The target is a VRR-NUC domain-containing protein from Staphylococcaceae, and the sequence shown may cover just one domain. The binder, an antibody Fv, sits against helices near the two ends of that sequence and reaches neighboring loops and a strand.

Target sequence: MRENKIEQHLKNEIEKMNGMCLKFTSSIRGVPDRIILLPENRIYFVELKNEKGRLSKTQKYVHKQFKKLGVHVYVPYSKSEVDKFIDEVCKNGN

Starting Fv: VH: QVQLVQSGAEVKKPGSSVKVSCKASGGTFDKYNFHWVRQAPGQGLEWIGRILTLQDKTNYNQKFKGRATITADKSTSTAYMELSSLRSEDTAVYYCARLWGGRRFYSAYWGQGTLVTVSS VL: QIQLTQSPSSLSASVGDRVTITCSASSSVSYMYWYQQKPGKAPKAWIYYTSNLESGVPSRFSGSGSGTDYTLTISSLQPEDFATYYCQQLYSLPFTFGGGTKVEIK

Folding the sequences together gives this model.
Amino acid sequence: MRENKIEQHLKNEIEKMNGMCLKFTSSIRGVPDRIILLPENRIYFVELKNEKGRLSKTQKYVHKQFKKLGVHVYVPYSKSEVDKFIDEVCKNGN
Amino acid sequence: QVQLVQSGAEVKKPGSSVKVSCKASGGTFDKYNFHWVRQAPGQGLEWIGRILTLQDKTNYNQKFKGRATITADKSTSTAYMELSSLRSEDTAVYYCARLWGGRRFYSAYWGQGTLVTVSS
Amino acid sequence: QIQLTQSPSSLSASVGDRVTITCSASSSVSYMYWYQQKPGKAPKAWIYYTSNLESGVPSRFSGSGSGTDYTLTISSLQPEDFATYYCQQLYSLPFTFGGGTKVEIK
Repeated sequence: MRENKIEQHLKNEIEKMNGMCLKFTSSIRGVPDRIILLPENRIYFVELKNEKGRLSKTQKYVHKQFKKLGVHVYVPYSKSEVDKFIDEVCKNGN
Repeated sequence: QVQLVQSGAEVKKPGSSVKVSCKASGGTFDKYNFHWVRQAPGQGLEWIGRILTLQDKTNYNQKFKGRATITADKSTSTAYMELSSLRSEDTAVYYCARLWGGRRFYSAYWGQGTLVTVSS
Repeated sequence: QIQLTQSPSSLSASVGDRVTITCSASSSVSYMYWYQQKPGKAPKAWIYYTSNLESGVPSRFSGSGSGTDYTLTISSLQPEDFATYYCQQLYSLPFTFGGGTKVEIK
């Protein structure tokens, strides 16, 4: 019951806000696995992990490259961290 | 504030269809997802389905799949639920509702309900 | 699909009593949501995300629980609390309701 439960929870919460939680893929290995689109031009990248998951070296490198461009990759490891992301990052109009 | 105003009561014969409307006011229609719920006389609440209005994506309780059709018209800020092949067991009050969007984003609101009576 | 079993299906209690209503899910859900419905009226949003009271809900109401087991508690029952209370899960489609608990005041 690993990432499937956390992914289900994230998707449910995003859809409650009339948003889209999409799989993100690229020819570059290590990109975040989700892109989140919310009304009013809010876009977020998310790498989902279960509580025992870890970022690979490739993921850490790619996330750092995103940050150099001003793009933060969120990495929730649990339902409660998804909740914090929703409540603190995905604020309506904030 | 947000108000959901539903169409009036209907009396239908078995085998026919009914289309219930739900007009939203006092908010932005595009930001809301609408649910349809029914309640037979003396019974509990039963979830029929929902529409995600920005994607025009619908989800249905399997019990109603093939008979229920949920749509939305952005230009009139109105959601609809149509139920076909009506039976006497479909006699119920039909509610539209907006449910919560996160802890702080959208409160839940219910329409006043629409009584649909199916009798021969 | 996730079944929600409310217990009891009905109860009768005196003003001032502590009342506890349970909602048990057939598999784990993230949160539970509660509605109050009075006869002839639409349901009213009551408790969301397990423990948050909607605006206007008296503080004698509380919600708690996790996983599969959730409760709604009224610390001191009042005459205006006569109603049927429903739980709902919003975790997995279809978004099922519990069967309801009818609260009657003696």

Nothing here has been assayed, and every structure and effect on binding is a model's prediction. Numbering runs sequentially along each chain. Binder residues are marked HC (heavy chain) or LC (light chain), and unmarked residues belong to the target. Each round builds on the current lead, initially the starting Fv.

## Round 1

HC N33Y/LC Y91H changes an asparagine that hydrogen-bonds to the E15 backbone and rests against N18, and a tyrosine that contacts Q8 and bonds through its backbone to N12. Adding these edits should make binding much weaker. The variant cannot be placed reliably, though tyrosine may be too bulky for the asparagine's spot.

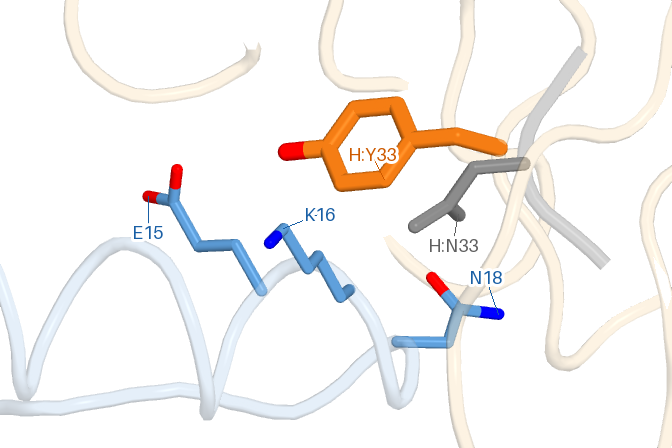
HC N33Y is overlaid on the lead's pose near E15, K16 and N18, with the old side chain gray, the new one orange and target residues blue. These views use one predicted model apiece and draw its polar contacts as dashes; a bond that most other predictions lack is treated as absent in the text.

## Round 2

HC R50H/HC R103N replaces two arginines, the first salt-bridged to E15 and the second to D83 and D87. Predicted affinity worsens sharply, and no dependable complex emerges. Both replacements are shorter and largely or wholly uncharged, which probably leaves these carboxylates poorly paired.

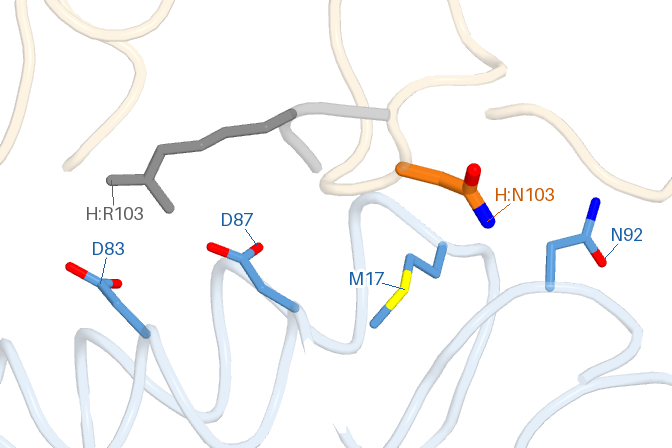
HC R103N is superimposed on the lead's pose beside M17, D83 and D87.

## Round 3

HC K31N/HC L54D alters a lysine paired with E40 and a leucine lying against N18. The complex is expected to form far less readily. Its geometry is uncertain, but losing a positive charge and adding a negative one near E40 could be unfavorable.

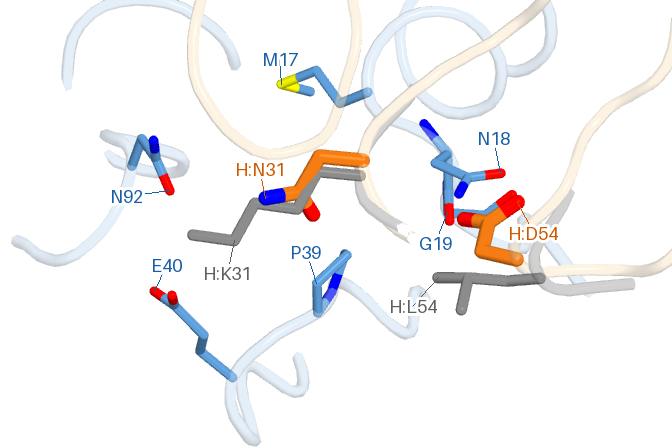
HC K31N/HC L54D is laid onto the lead's pose near N18, P39 and E40.

## Round 4

HC G102L/LC S30T enlarges a glycine that grazes E13 and K16, and adds a methyl group to a serine hydrogen-bonded to H9. If the pair is applied, binding is predicted to drop steeply. With no trustworthy placement, the contacts cannot say which edit is responsible.

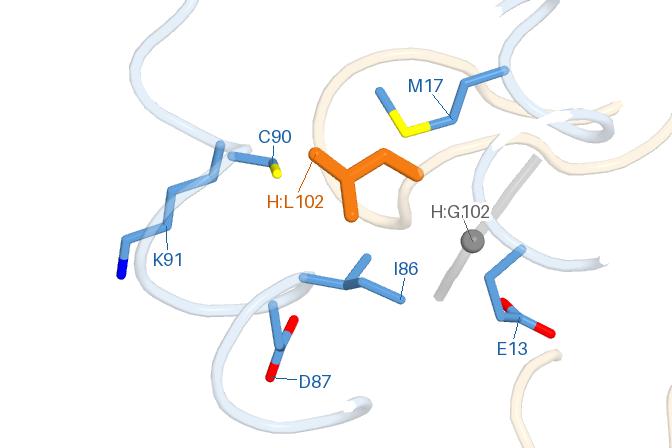
HC G102L is shown with E13, M17, D87 and C90.

## Round 5

HC K31V/HC F105Y replaces the lysine bridging to E40 and adds a hydroxyl to a ring nestled against M17, C90 and K91. The variant is modelled as a severely compromised binder with no settled orientation. Losing the ion pair or burying the hydroxyl could contribute.

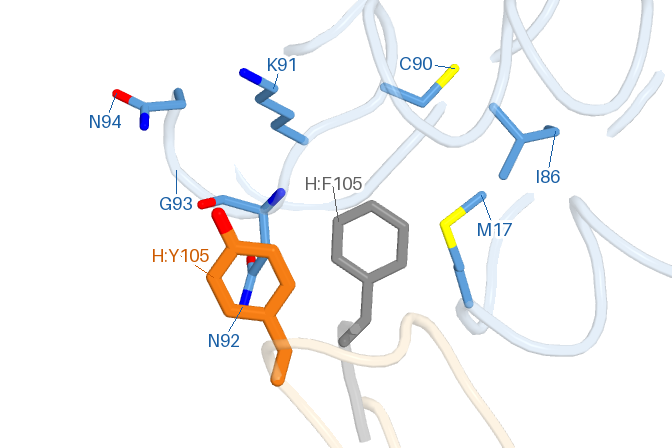
HC F105Y is overlaid on the lead's pose among M17, C90 and K91.

## Round 6

HC R50K/LC S30N changes the arginine paired with E15 and the serine bonded to H9. The computed effect on binding is strongly detrimental, and the new contacts are unresolved. Charge and polarity are preserved, so side-chain shape may matter at one or both positions.

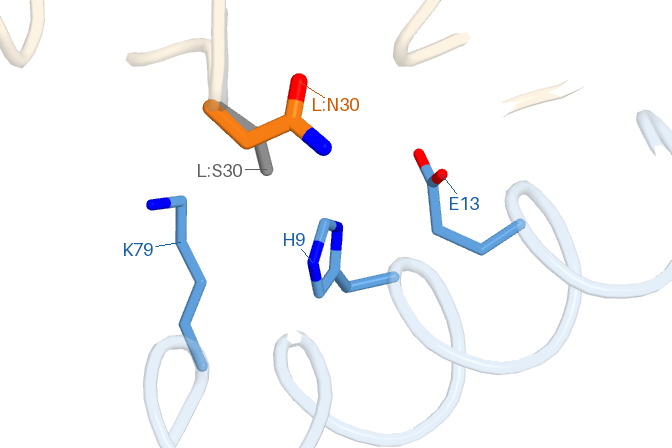
LC S30N is set onto the lead's pose near H9, E13 and K79.

## Round 7

HC T53N/HC G102E swaps a threonine that hydrogen-bonds to N18 and the glycine skirting E13 and K16. These edits should loosen binding considerably. No reliable structure results, although repulsion between the new glutamate and E13 is plausible. The starting Fv remains the current lead.

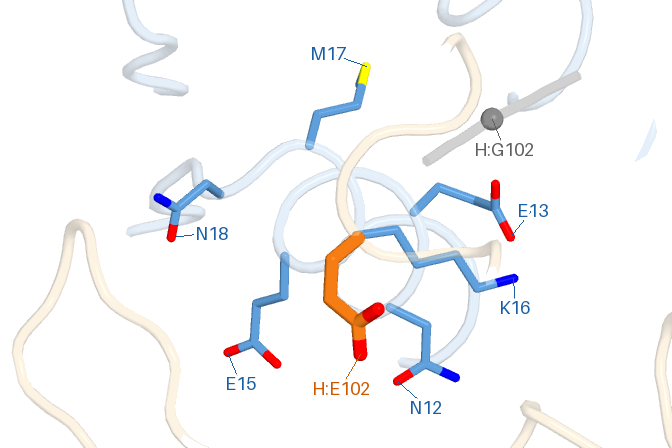
HC G102E is superimposed on the lead's pose beside E13, K16 and M17.

## Round 8

HC Q55I/HC G102L replaces a glutamine that bonds to the G19 backbone and leans on M20, along with the glycine near E13 and K16. Predicted affinity improves, and this variant becomes the current lead.

HC L102 settles against M17 and N94, while HC I55 only brushes N18 and M20. The G19 bond disappears, as does the one from HC T53 to N18. Nonpolar side chains beside the two methionines may compensate, though neither edit is isolated. Since HC G102L also appears in round 4, its partner edit seems to matter.

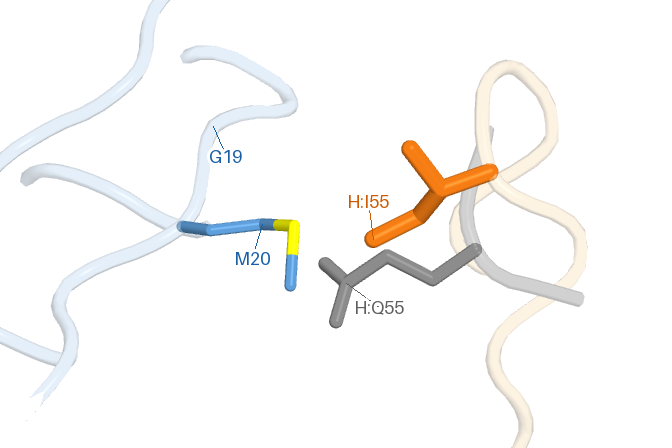
HC Q55I is shown beside G19 and M20.

## Round 9

HC K57V/LC Y31F removes a lysine that pairs with E15 but lies near the like-charged K11. It also strips the hydroxyl from a tyrosine that bonds to D83 and lies against H9, K79 and D83. The modelled complex forms much less readily. Its arrangement is unclear, but both edits remove polar partners of acidic target residues, a likely cost.

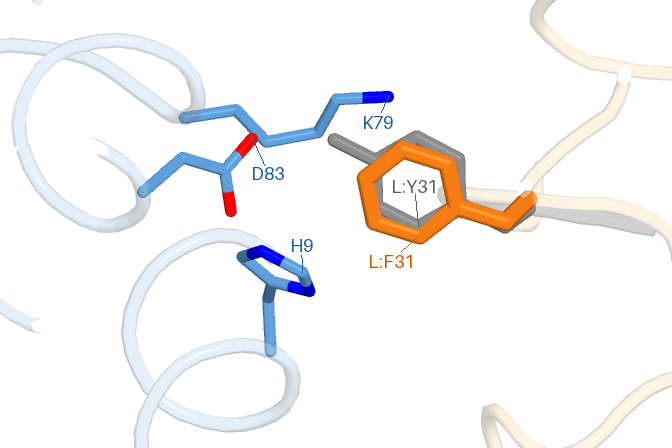
LC Y31F is overlaid on the lead's pose with H9, K79 and D83.

## Round 10

HC K57N/HC W100H changes the same lysine and a tryptophan in light contact with K16 and N94. With both applied, binding is expected to fall a long way.

HC N57 holds no steady contact, while HC H100 rests on K16. Elsewhere, the HC Y32 backbone gains a bond to N18 and HC L102 reaches C90. These gains apparently cannot offset losing the E15 salt bridge, the tryptophan's bulk, or both.

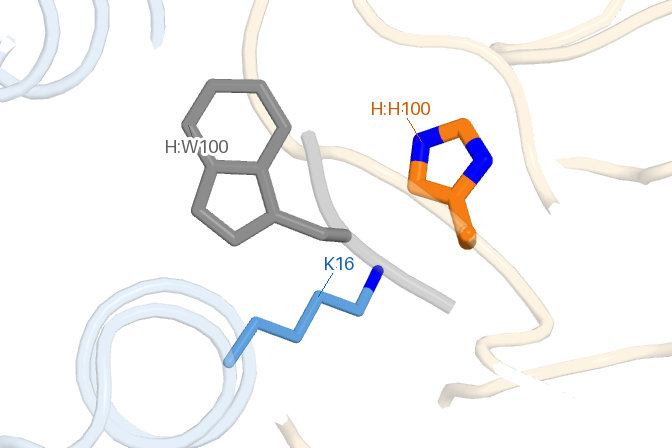
HC W100H is shown beside K16, with the previous binder laid onto the new pose.

## Round 11

HC I55Y/HC K57S replaces the isoleucine brushing N18 and M20 and the lysine near K11 and E15. The variant is predicted to be a far poorer binder, without a credible placement. All three replacements of HC K57 accompany large losses, suggesting that its attraction to E15 outweighs repulsion from K11, although each comes with a second edit.

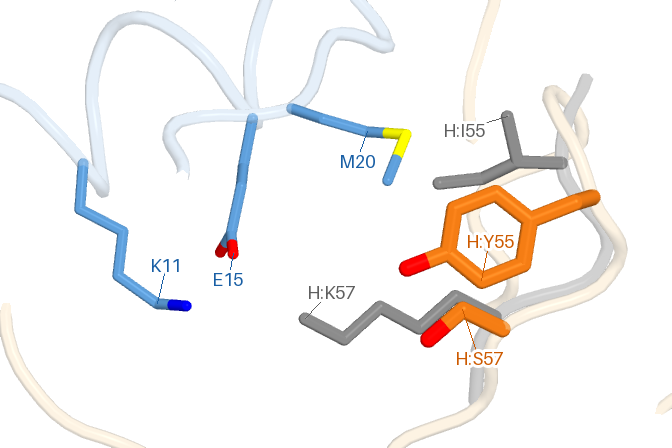
HC I55Y/HC K57S is shown with K11, E15 and M20.

## Round 12

HC K31V/LC F95Y changes the lysine paired with E40 and a phenylalanine with no lasting target contact. The predicted effect is highly detrimental. No clear binding mode emerges, so the contacts leave the cause open. The round 8 variant stays the current lead.

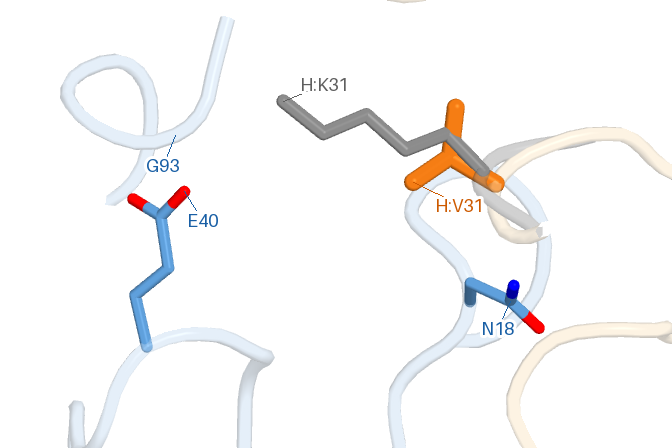
HC K31V is laid onto the lead's pose near N18, E40 and G93.

## Round 13

HC L102G/HC F105G removes the leucine lying against M17 and N94, and a phenylalanine that in the current lead only grazes N94. Making these edits should tighten binding, and the variant becomes the current lead.

HC G102 again skims E13 and K16, HC G105 stays marginally in touch with N94, and HC N33 loses its bond to the E15 backbone. These contacts do not explain the gain. The glycines might let the third HC binding loop adopt a less strained shape.

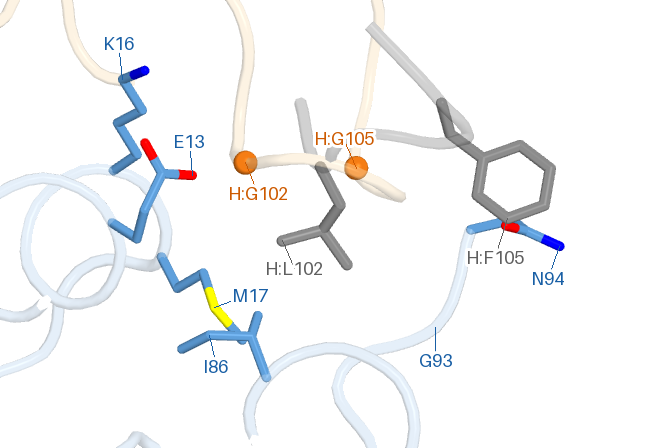
HC L102G/HC F105G is shown with E13, K16, M17 and N94.

## Round 14

HC L52K/LC Y91D puts charges in place of a leucine resting on E15 and a tyrosine now spread across K5, Q8 and H9. That tyrosine also bonds to the K5 backbone and, through its own backbone, to Q8 and N12. The complex is predicted to form far less readily. Its structure is uncertain, but aspartate probably cannot cover the helix as the ring does.

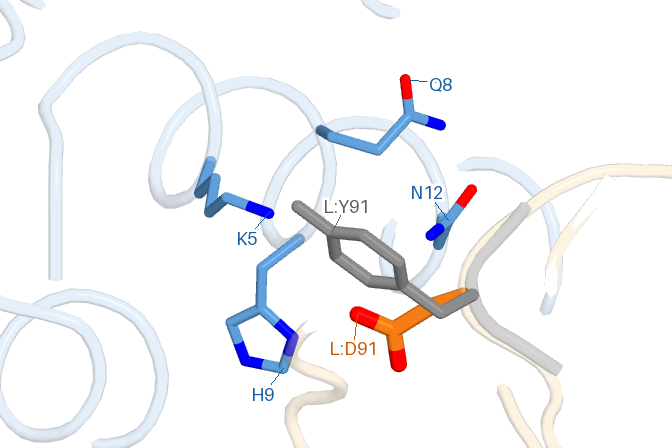
LC Y91D is overlaid on the lead's pose along K5, Q8, H9 and N12.

## Round 15

HC K31Y/HC G101Y replaces a lysine, now bonded through its backbone to N18, and a glycine just touching K16 and M17. If both tyrosines are introduced, computed binding drops sharply. No firm placement is found, and a large ring may simply not fit where the glycine sits.

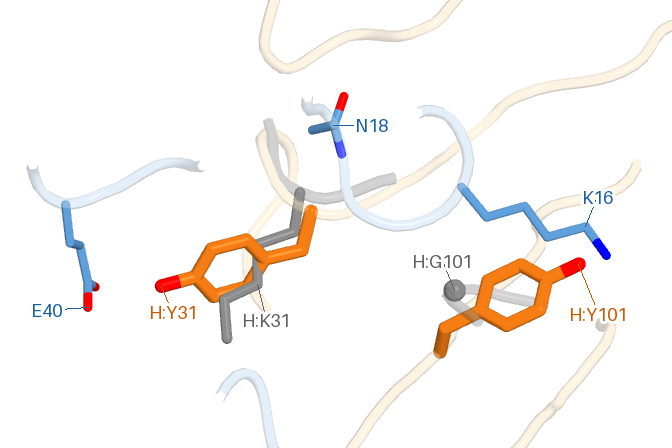
HC K31Y/HC G101Y is set onto the lead's pose near K16, N18 and E40.

## Round 16

HC R50K/HC W100Q alters the arginine bridging to E15 and the tryptophan grazing K16. The variant is modelled as a badly compromised binder whose contacts cannot be assigned. Both positions figure in earlier losses, hinting that arginine's forked tip or tryptophan's support of the loop is hard to replace.

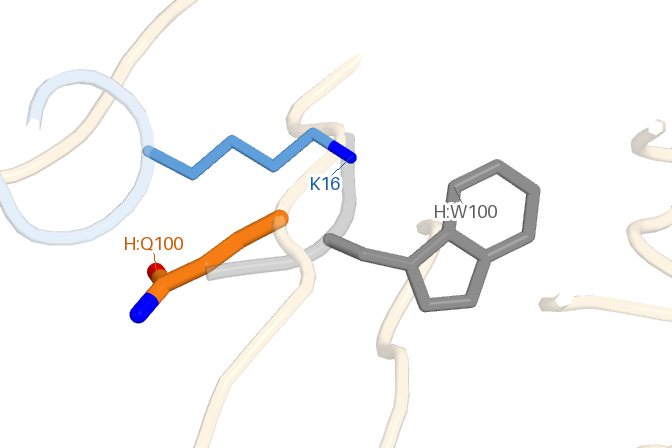
HC W100Q is superimposed on the lead's pose beside K16.

## Round 17

HC D30S/HC F34I changes an aspartate at the fringe of N18 and a phenylalanine with no steady target contact. The predicted effect on binding is favorable, and both edits enter the current lead.

The HC S30 backbone bonds to N18, while HC I34 stays off the target. HC N33 regains its bond to the E15 backbone and meets K16, and HC L52 reaches N18. The HC K31 backbone bond to N18 and the LC S28 contact with K5 are lost. The pair may reseat the first HC binding loop, though neither edit can be credited alone.

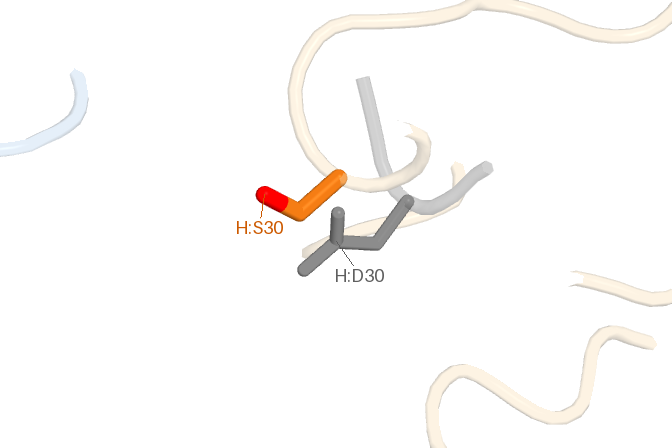
HC D30S is shown with no target residue close enough to draw.

## The resulting design

The round 17 variant is the best of the series, with predicted binding far better than the starting Fv's. Its net edits are HC D30S/HC F34I/HC Q55I/HC F105G.

Final Fv: VH: QVQLVQSGAEVKKPGSSVKVSCKASGGTFSKYNIHWVRQAPGQGLEWIGRILTLIDKTNYNQKFKGRATITADKSTSTAYMELSSLRSEDTAVYYCARLWGGRRGYSAYWGQGTLVTVSS VL: QIQLTQSPSSLSASVGDRVTITCSASSSVSYMYWYQQKPGKAPKAWIYYTSNLESGVPSRFSGSGSGTDYTLTISSLQPEDFATYYCQQLYSLPFTFGGGTKVEIK

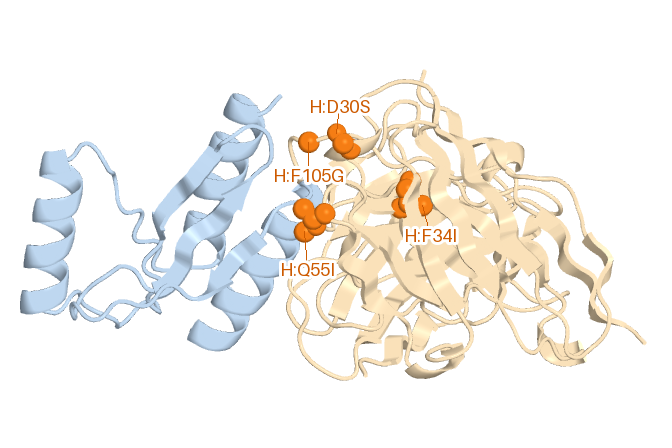
The whole final complex shows the target in pale blue, the binder in pale orange and side chains that differ from the start as orange spheres.

The final interface is modelled with confidence, but because all edits come in pairs, preferences at single positions remain inferences. The predictions favor long, positive side chains facing the target's acids: HC R50 and HC K57 at E15, HC R103 at D83 and D87, and HC R104 at D87. Around N18 they favor a close fit, with backbone bonds from HC S30, HC Y32, HC T53 and HC L54. Nearby, the compact polar HC N33 bonds to the E15 backbone, and aliphatic HC L52, HC L54 and HC I55 cover E15, N18, P39 and M20.

Along the helices, the favored design relies on rings and hydroxyls. LC Y91 covers K5, Q8 and H9, LC S30 bonds to H9, and LC Y31 bonds to D83. LC Y33, LC Y49, LC L90 and HC Y106 surround K16.

The predictions argue against shortening or neutralizing the partners of E15, even by exchanging arginine for lysine. They also disfavor variants with new charges at HC 52, HC 54, HC 102 or LC 91, tyrosine at HC 33 or HC 101, or replacements for HC K31, HC W100 or LC S30. At HC 102 and HC 105 they favor a pair of glycines over leucine and phenylalanine, suggesting that room for the loop to settle matters more there than added bulk.